# Substitutions in a nanobody against a plant TIR domain

The target is a TIR domain-containing protein from Pentapetalae.

Target sequence: MASSSSTRIWNYDVFLSFRGKDTRKTFLSHLHNALITRGIVTFKDDQELHIGDSISDELRGAIQTSRFAIVVISKNYASSRWCLDELRLIMELRMKKEIKVVPIFYGVEPSDVRHQR

Starting nanobody, numbered sequentially rather than by an antibody scheme: QVQLQESGGGLVQAGGSLRLSCAASGRTDSLENEGWFRQAPGKEREFVAAVMIFFGITYYADSVKGRFTISRDNAKNTVFLQMNSLKPEDTAVYYCAGSINLFNIGSASEYDYWGKGTQVTVSS

Structure prediction before any mutation:
């Protein structure tokens, strides 16, 4: 692997991955605003608004230049192919130690995720 | 509280195929990820492949991409490694591993449970 300049150039502190249909807009707005008011540069990607689109170079670049990915795991997150494609990339980068990943369980318990696919 | 038991290892000629199995028992509902690692004599244990159980997402080491396939039978709590186009450098003890933390899939230190290993030997 080449020493990538993307690991030393950060456009975002947080990449926010979530399924919009599963999460209340007020929750997402409060989370996003809390990050922004604390000076945390945040990319907010609502995969439901991108249904029908491939993961763009812009989206891939945003993930690649983010320090953290916050993954909001909700009832139907795993049923969204867009969410899974995004998660695949996020975790690929985590395995290379290029991003840190933080789950938030929204309306589900961690044990519910293991049992309800 | 999870037990992992590998099977399917053996001796095979270069270009051949083997299918490894890893049966999980005990508190298997605690597993988030399962993977395969291998260790050749005198070398460190290296990542081969992994699957995120709930999401069905799979990952592979570059050295095995296109040749190896990880899959899982959720009903039997069994993970498989189909190994095709085997090379002498694939010779190693193969270990099944399980992780209880959702995003712990990359390095050996992230796995909580390990099988005893099964030998795969690829002769030229």
């Amino acid at each position: 692997m080449a020493s990538s300049s993307s690991t030393r150039i950060w456009n975002y502190d947080v990449f926010l991955s979530f399924r919009g249909k599963d999460t209340r807009k007020t929750f997402l707005s409060h989370l996003h605003n809390a990050l922004i008011t604390r000076g945390i540069v945040t990319f907010k990607d609502d995969q439901e608004l991108h249904i029908g689109d491939s993961i763009s170079d812009e989206l891939r670049g945003a993930i690649q230049t983010s320090r953290f990915a916050i993954v909001v795991i909700s009832k139907n997150y795993a049923s969204s192919r867009w969410c899974l494609d995004e998660l695949r990339l996020i975790m690929e980068l985590r395995m290379k130690k290029e991003i840190k990943v933080v789950p938030i369980f929204y309306g589900v318990e961690p044990s519910d995720v293991r049992h309800q696919r | 509280q999870v037990q992992l038991q590998e099977s399917g290892g053996g001796l095979v000629q270069a270009g051949g195929s083997l299918r490894l199995s890893c049966a999980a028992s005990g508190r298997t509902d605690s597993l988030e990820n399962e993977g395969w690692f291998r260790q050749a004599p005198g070398k460190e244990r290296e990542f081969v492949a992994a699957v995120m159980i709930f999401f069905g997402i799979t990952y592979y080491a570059d050295s095995v991409k296109g040749r190896f396939t990880i899959s899982r039978d959720n009903a039997k709590n069994t993970v498989f490694l189909q190994m095709n186009s085997l090379k002498p450098e694939d010779t190693a003890v193969y270990y099944c591993a399980g992780s209880i933390n959702l995003f712990n899939i990359g390095s050996a230190s992230e796995y909580d449970y390990w099988g005893k290993g099964t030998q795969v030997t690829v002769s030229s």

All structures and binding effects here are computed, not measured, and may be mistaken.

## Design 1: I57L

The binder's I57, in CDR2, rests against L87 and R88 on a target helix. Does I57L leave binding intact?

No, predicted binding is severely impaired, and the starting design remains the incumbent. No reliable pose emerges. Leucine is just as large and greasy as isoleucine, so its different branching may fit poorly in this background.

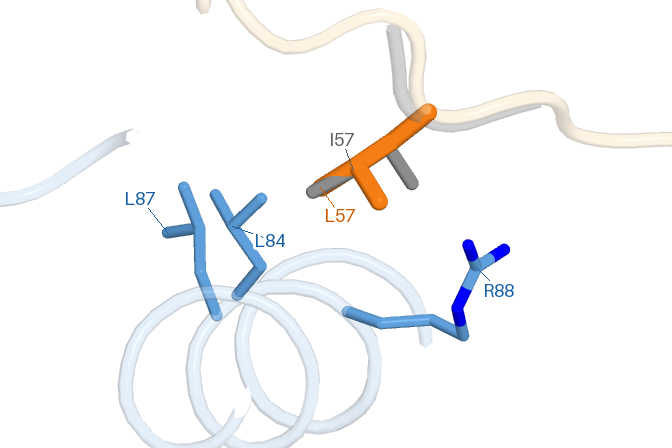
I57L overlaid on the earlier pose, with the old side chain gray, the new one orange, and target L84, L87 and R88 blue. Dashes in these pictures mark polar contacts in a single prediction; the text counts only contacts that most of the models share.

## Design 2: D29L

In CDR1, D29 touches target H115 and makes a backbone hydrogen bond to target R114. Would the nanobody bind better or worse after D29L?

Far worse, by prediction, so D29 stays. The binder cannot be placed with confidence. A hydrocarbon side chain may be a poor neighbor for this polar, positively charged patch.

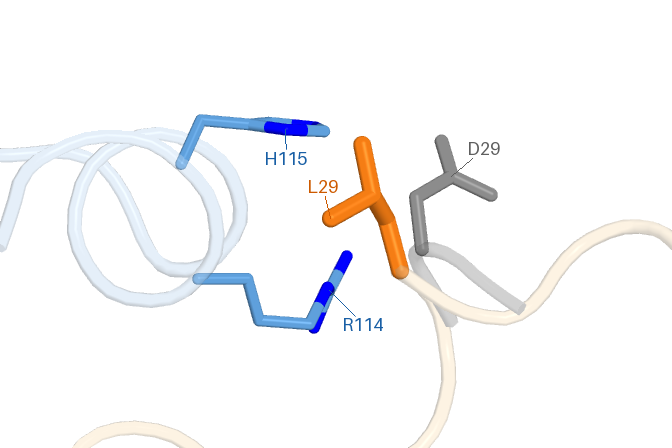
D29L overlaid on the earlier pose beside target R114 and H115.

## Design 3: E32Y

E32, also in CDR1, lies against target R114 and forms a salt bridge with it. True or false: E32Y would cost some binding.

False; predicted binding improves, and this design becomes the incumbent. Y32 contacts target V113 and R114, and hydrogen bonds to R114 and the backbone of P110. Broader contact with this helix probably outweighs the lost charge pair.

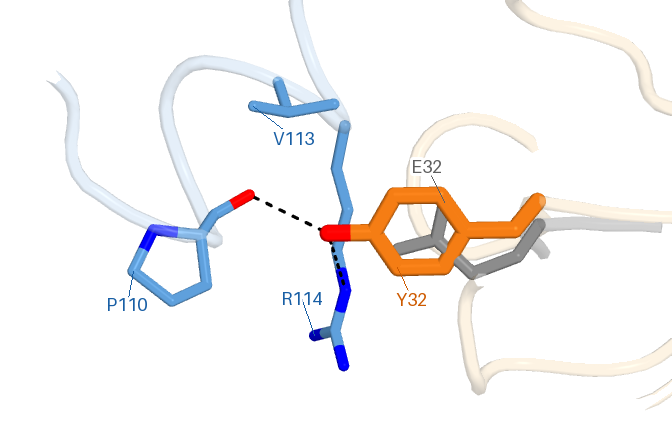
E32Y with target P110, V113 and R114.

## Design 4: I53V

CDR2's I53 meets target loop residue R117 through packing and a backbone hydrogen bond. With I53V, would the binder hold on more firmly?

No, the modelled grip is about the same, and I53 is kept. V53 touches target H115 instead, while binder F54 loses target Q116. These contacts near the target's tail seem exchangeable.

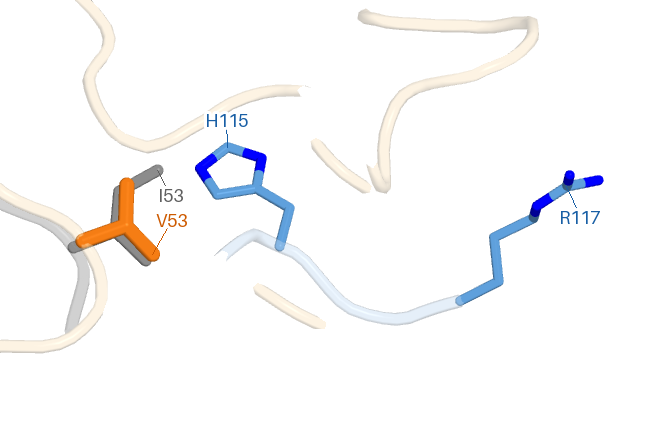
I53V with target H115 and R117.

## Design 5: F54V and I57L

In CDR2, F54 touches target A78, V113 and Q116, while I57 touches target L87 and R88. Can I order F54V with I57L without worrying about losing binding?

Yes, binding is predicted to improve, and both substitutions enter the incumbent. V54 keeps only V113, L57 retains both partners, and binder L31 gains a backbone hydrogen bond to target R117. I57L fares badly alone in design 1, so context evidently matters: the smaller V54, or the Y32 now present, may let the loop accommodate leucine.

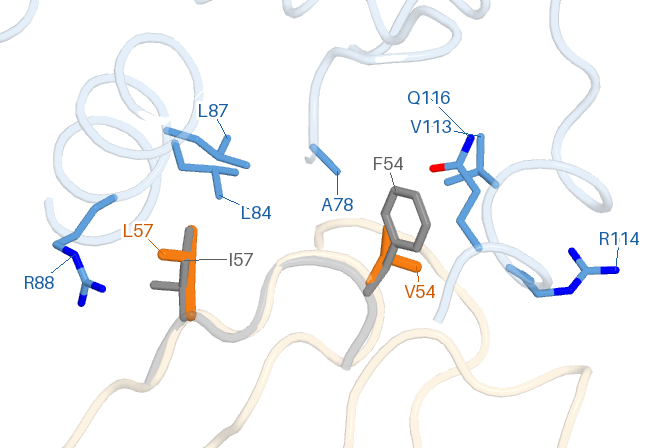
F54V and I57L with target A78, L87, R88, V113 and Q116.

## Design 6: N104Y

N104, in CDR3, hydrogen bonds to the target's helical R94. Does binding survive N104Y?

No, it falls sharply in the prediction, and N104 stays. There is no dependable pose to inspect, but a bulky ring may not fit where the small amide sits.

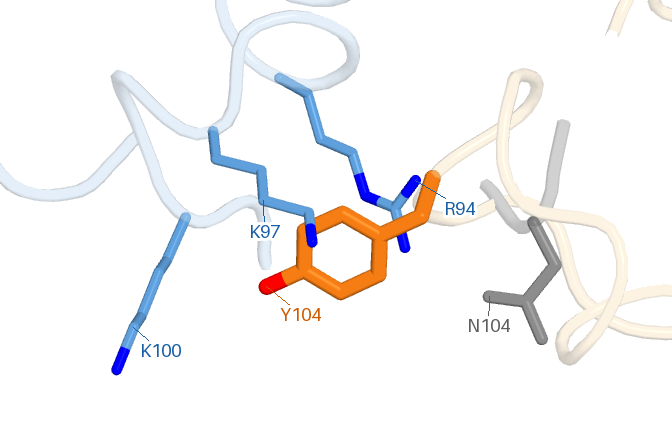
N104Y overlaid on the earlier pose near target R94, K97 and K100.

## Design 7: F55L

CDR2's F55 nestles among target I73, Y77, A78, L84 and L87. Is binding better or worse after F55L?

Much worse, the model suggests, so F55 is retained. No convincing complex forms. Leucine is hydrophobic too, but probably too small to span this nonpolar pocket.

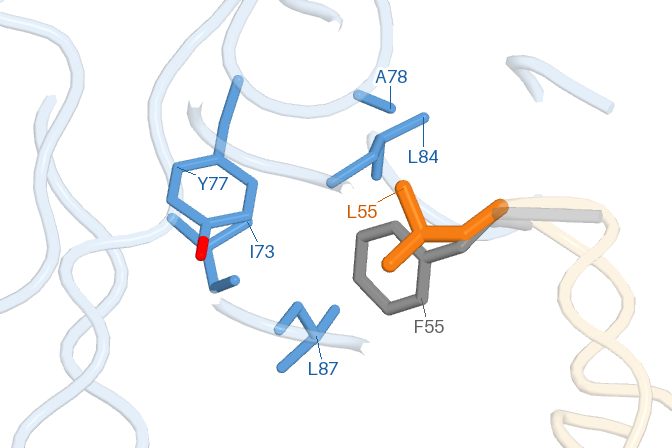
F55L overlaid on the earlier pose among target I73, Y77, A78, L84 and L87.

## Design 8: Y59F

Y59, in CDR2, lies along target M91, E92 and M95 and hydrogen bonds to the backbone of target R88. True or false: Y59F would weaken binding.

False; predicted binding is about level, and the incumbent stands. F59 keeps the packing and also leans on R88. Binder T58 gains a backbone hydrogen bond to R88, while binder F103 loses target L87. The hydroxyl appears dispensable when the ring remains.

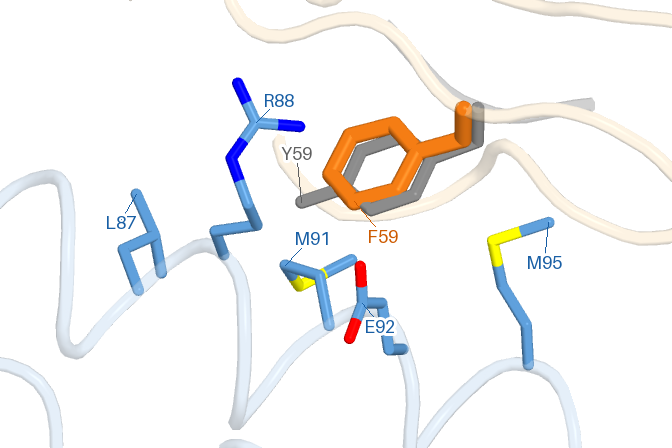
Y59F with target R88, M91, E92 and M95.

## Design 9: F103V

CDR3's F103 sits among target V71, L87, M91, R94, V101 and P103, with a backbone hydrogen bond to R94. Would F103V give a firmer hold?

No, a far weaker one is expected, and F103 stays. The pose becomes uncertain, plausibly because valine cannot fill this hydrophobic pocket between helix and strands.

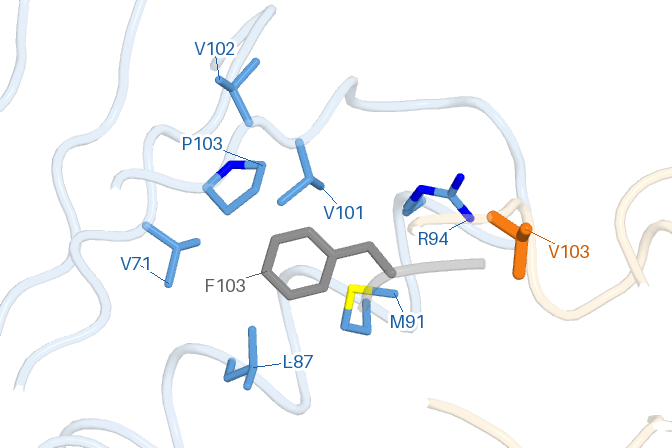
F103V overlaid on the earlier pose among target V71, L87, M91, R94, V101 and P103.

## Design 10: Y59R

The binder's Y59 covers the target helix at M91, E92 and M95. Can I order Y59R and count on keeping binding?

No, computed binding drops steeply, and Y59 remains. No trustworthy pose is found. Arginine could in principle pair with E92, but its flexible, charged side chain likely covers the methionines less well than either aromatic ring.

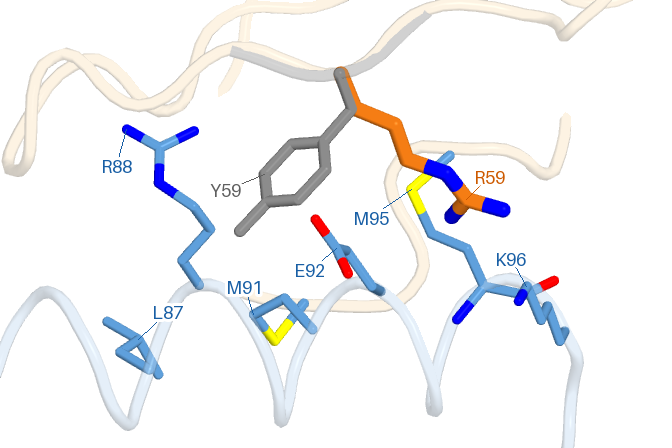
Y59R overlaid on the earlier pose beside target R88, M91, E92 and M95.

## Design 11: T28M

T28, in CDR1, makes a backbone hydrogen bond to target R117. Does T28M leave binding intact?

Yes, it is essentially untouched in the prediction, and the incumbent keeps T28. M28 finds no lasting partner on the target, which suggests that this hydrogen bond contributes little.

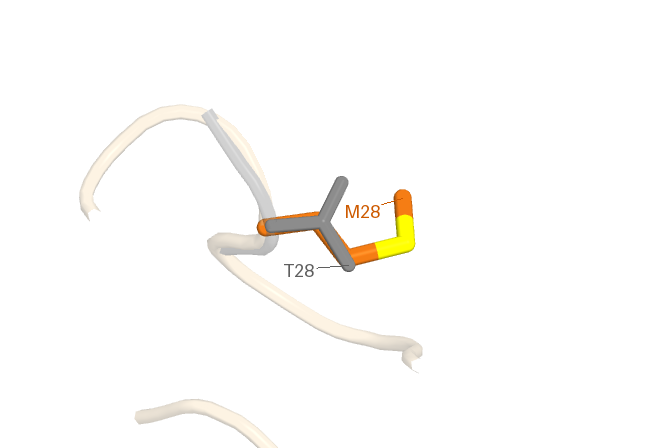
A close-up of T28M on the binder.

## Design 12: L31I

CDR1's L31 also makes a backbone hydrogen bond to target R117. Would the nanobody bind better or worse after L31I?

Better, by prediction, making this the new incumbent. Binder I31 and T28 now make backbone hydrogen bonds to target R114, while binder D29 and Y32 lose their hydrogen bonds to it. D29 bonds to target H115, and Y32 settles against target P110. Binder R72 no longer sits near the like-charged target R117, though it lies near R114. Isoleucine's branching close to the backbone may reshape the loop favorably.

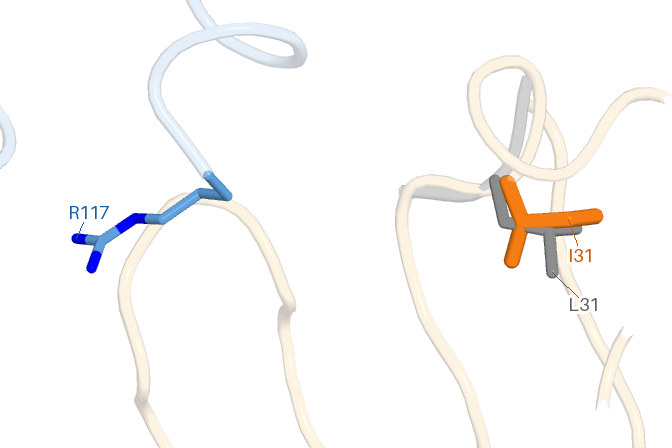
L31I with target R117.

## Design 13: V54I and F103V

Binder V54 touches target V113 and R114 and makes a backbone hydrogen bond to R117; binder F103 fills the pocket around target V71 and V101. True or false: V54I with F103V would cost binding.

True, the predicted loss is large, and neither is kept. The binder finds no settled pose. F103V, damaging alone in design 9, could explain this, leaving the effect of V54I unknown.

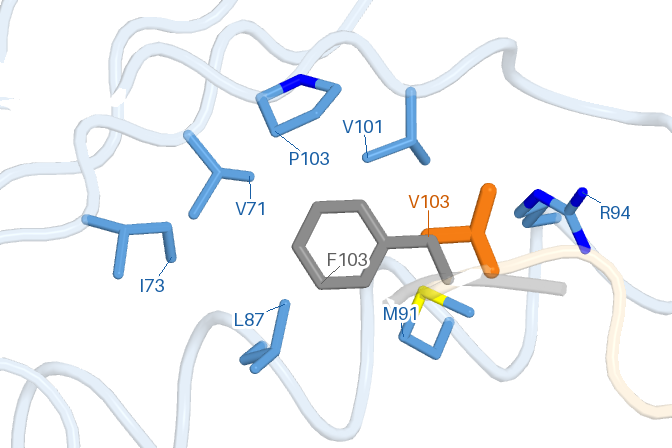
F103V overlaid on the earlier pose among target V71, L87, M91, V101 and P103.

## Design 14: F103I

The binder's F103 contacts target V71, L87, M91, V101 and P103. With F103I, would the binder hold on more firmly?

No, far less firmly in the model, so F103 stays. The pose shifts, and I103 makes no consistent target contact. As with valine, hydrophobicity seems insufficient without the ring's reach and flat shape.

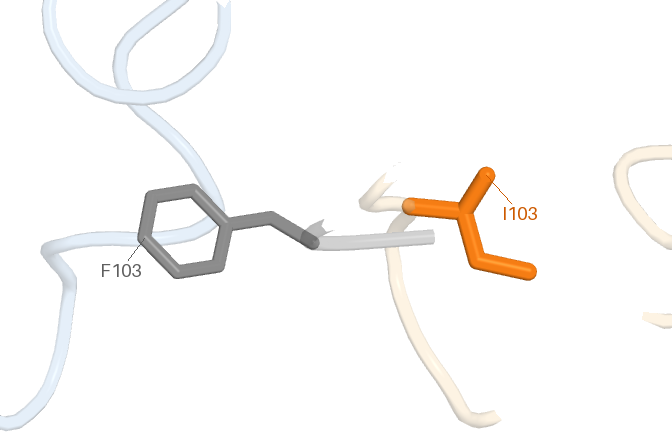
F103I, with the earlier binder overlaid on the new pose.

## Design 15: M52I and L57F

In CDR2, M52 touches target M91, and L57 touches target L87 and R88. Can I order M52I with L57F without risking binding?

No, binding is expected to fall greatly, and both are dropped. I52 still meets M91, and F57 adds target L84. However, binder F55 loses target I73 and Y77, and binder Y59 loses its hydrogen bond to R88. The new ring may displace its neighbors, though the two substitutions' effects cannot be separated.

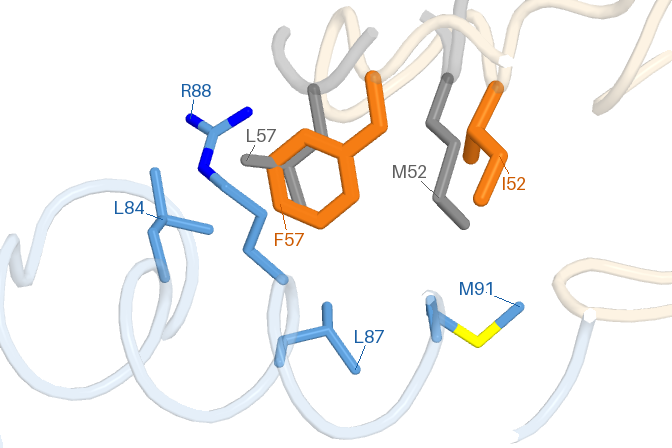
M52I and L57F with target L84, L87, R88 and M91.

## Design 16: D29Y and F55W

Binder D29 touches and hydrogen bonds to target H115; binder F55 occupies the pocket lined by target I73, Y77, A78, L84 and L87. Do D29Y and F55W together preserve binding?

No, they impair predicted binding, and the incumbent stands. Y29 touches target R114 and H115 without the hydrogen bond, and W55 misses I73 and Y77. Binder F103 takes over from binder L102 at I73, and binder I53 loses R114. Tryptophan may be too broad to seat deeply, but either substitution could be responsible.

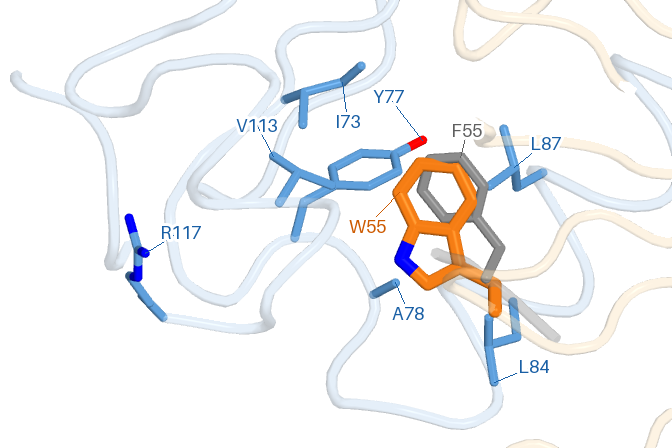
F55W with target I73, Y77, A78, L84 and L87.

## Design 17: Y32F and N104S

Binder Y32 rests on target P110 and R114 and hydrogen bonds to the P110 backbone; binder N104 hydrogen bonds to target R94. Is binding better or worse after Y32F with N104S?

Neither; it is predicted to be similar, and the incumbent is unchanged. F32 keeps the packing, S104 only grazes R94, and binder I53 gains a backbone hydrogen bond to target R117. Neither lost hydrogen bond seems essential, which supports bulk as the trouble with N104Y.

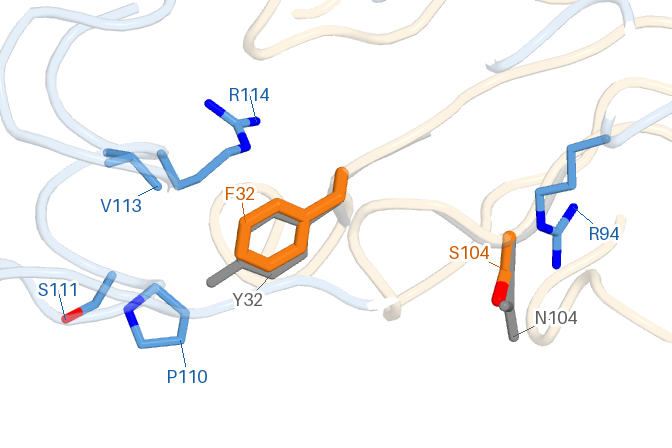
Y32F and N104S with target R94, P110 and R114.

## Design 18: L57R and L102D

Binder L57 touches target L87 and R88, while L102, in CDR3, touches target strand residues I73 and F105. True or false: L57R with L102D would sacrifice binding.

True, much of the modelled binding is lost, and neither is adopted. No credible pose results. Both put charge against nonpolar surfaces, and R57 may also repel target R88, so either could be at fault.

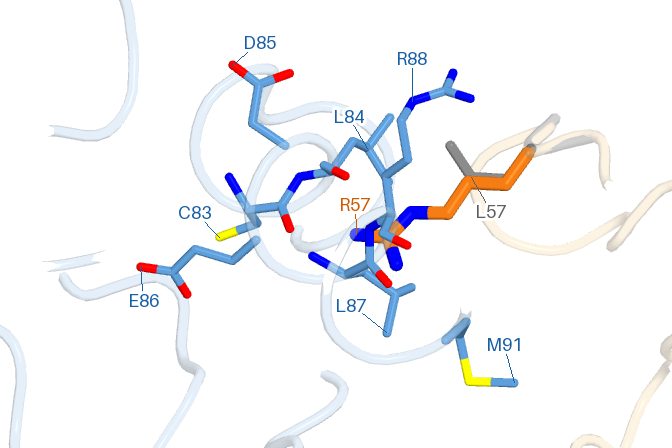
L57R overlaid on the earlier pose near target L84, L87, R88 and M91.

## What the target asks of a binder

The best overall is design 12, which carries L31I, E32Y, F54V and I57L. It has a confidently modelled interface and is predicted to bind far better than the start.

Final sequence: QVQLQESGGGLVQAGGSLRLSCAASGRTDSIYNEGWFRQAPGKEREFVAAVMIVFGLTYYADSVKGRFTISRDNAKNTVFLQMNSLKPEDTAVYYCAGSINLFNIGSASEYDYWGKGTQVTVSS

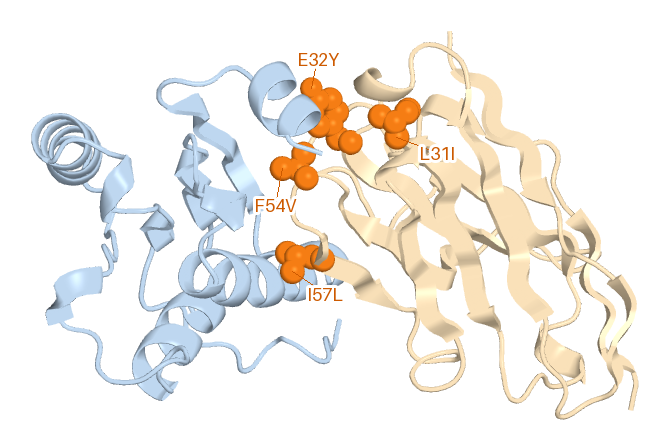
The final complex, with the target pale blue, the binder pale orange, and side chains that differ from the start as orange spheres.

The predictions favor two phenylalanine anchors on the binder: F55 in the pocket around target I73, Y77 and L84, and F103 in the pocket around target V71, V101 and P103. Between and beside them, they favor hydrophobic cover, with binder M52, L57 and an aromatic ring at 59 on the target helix bearing L87, M91 and M95, and binder L102 on the strands.

Near target P110 to H115, the favored binder has an aromatic ring at 32, isoleucine at 31 and the polar D29. Tyrosine or phenylalanine appears to serve at 32 and 59, and a small polar residue suits 104, beside target R94. Binder V54 and L57 are supported only as a pair, while positions 28 and 53 show some tolerance.

The predictions argue against shrinking either anchor, placing leucine at 29, or putting a large ring at 104. They also disfavor charge on the hydrophobic face and, on evidence from paired substitutions only, extra bulk at 55 or 57.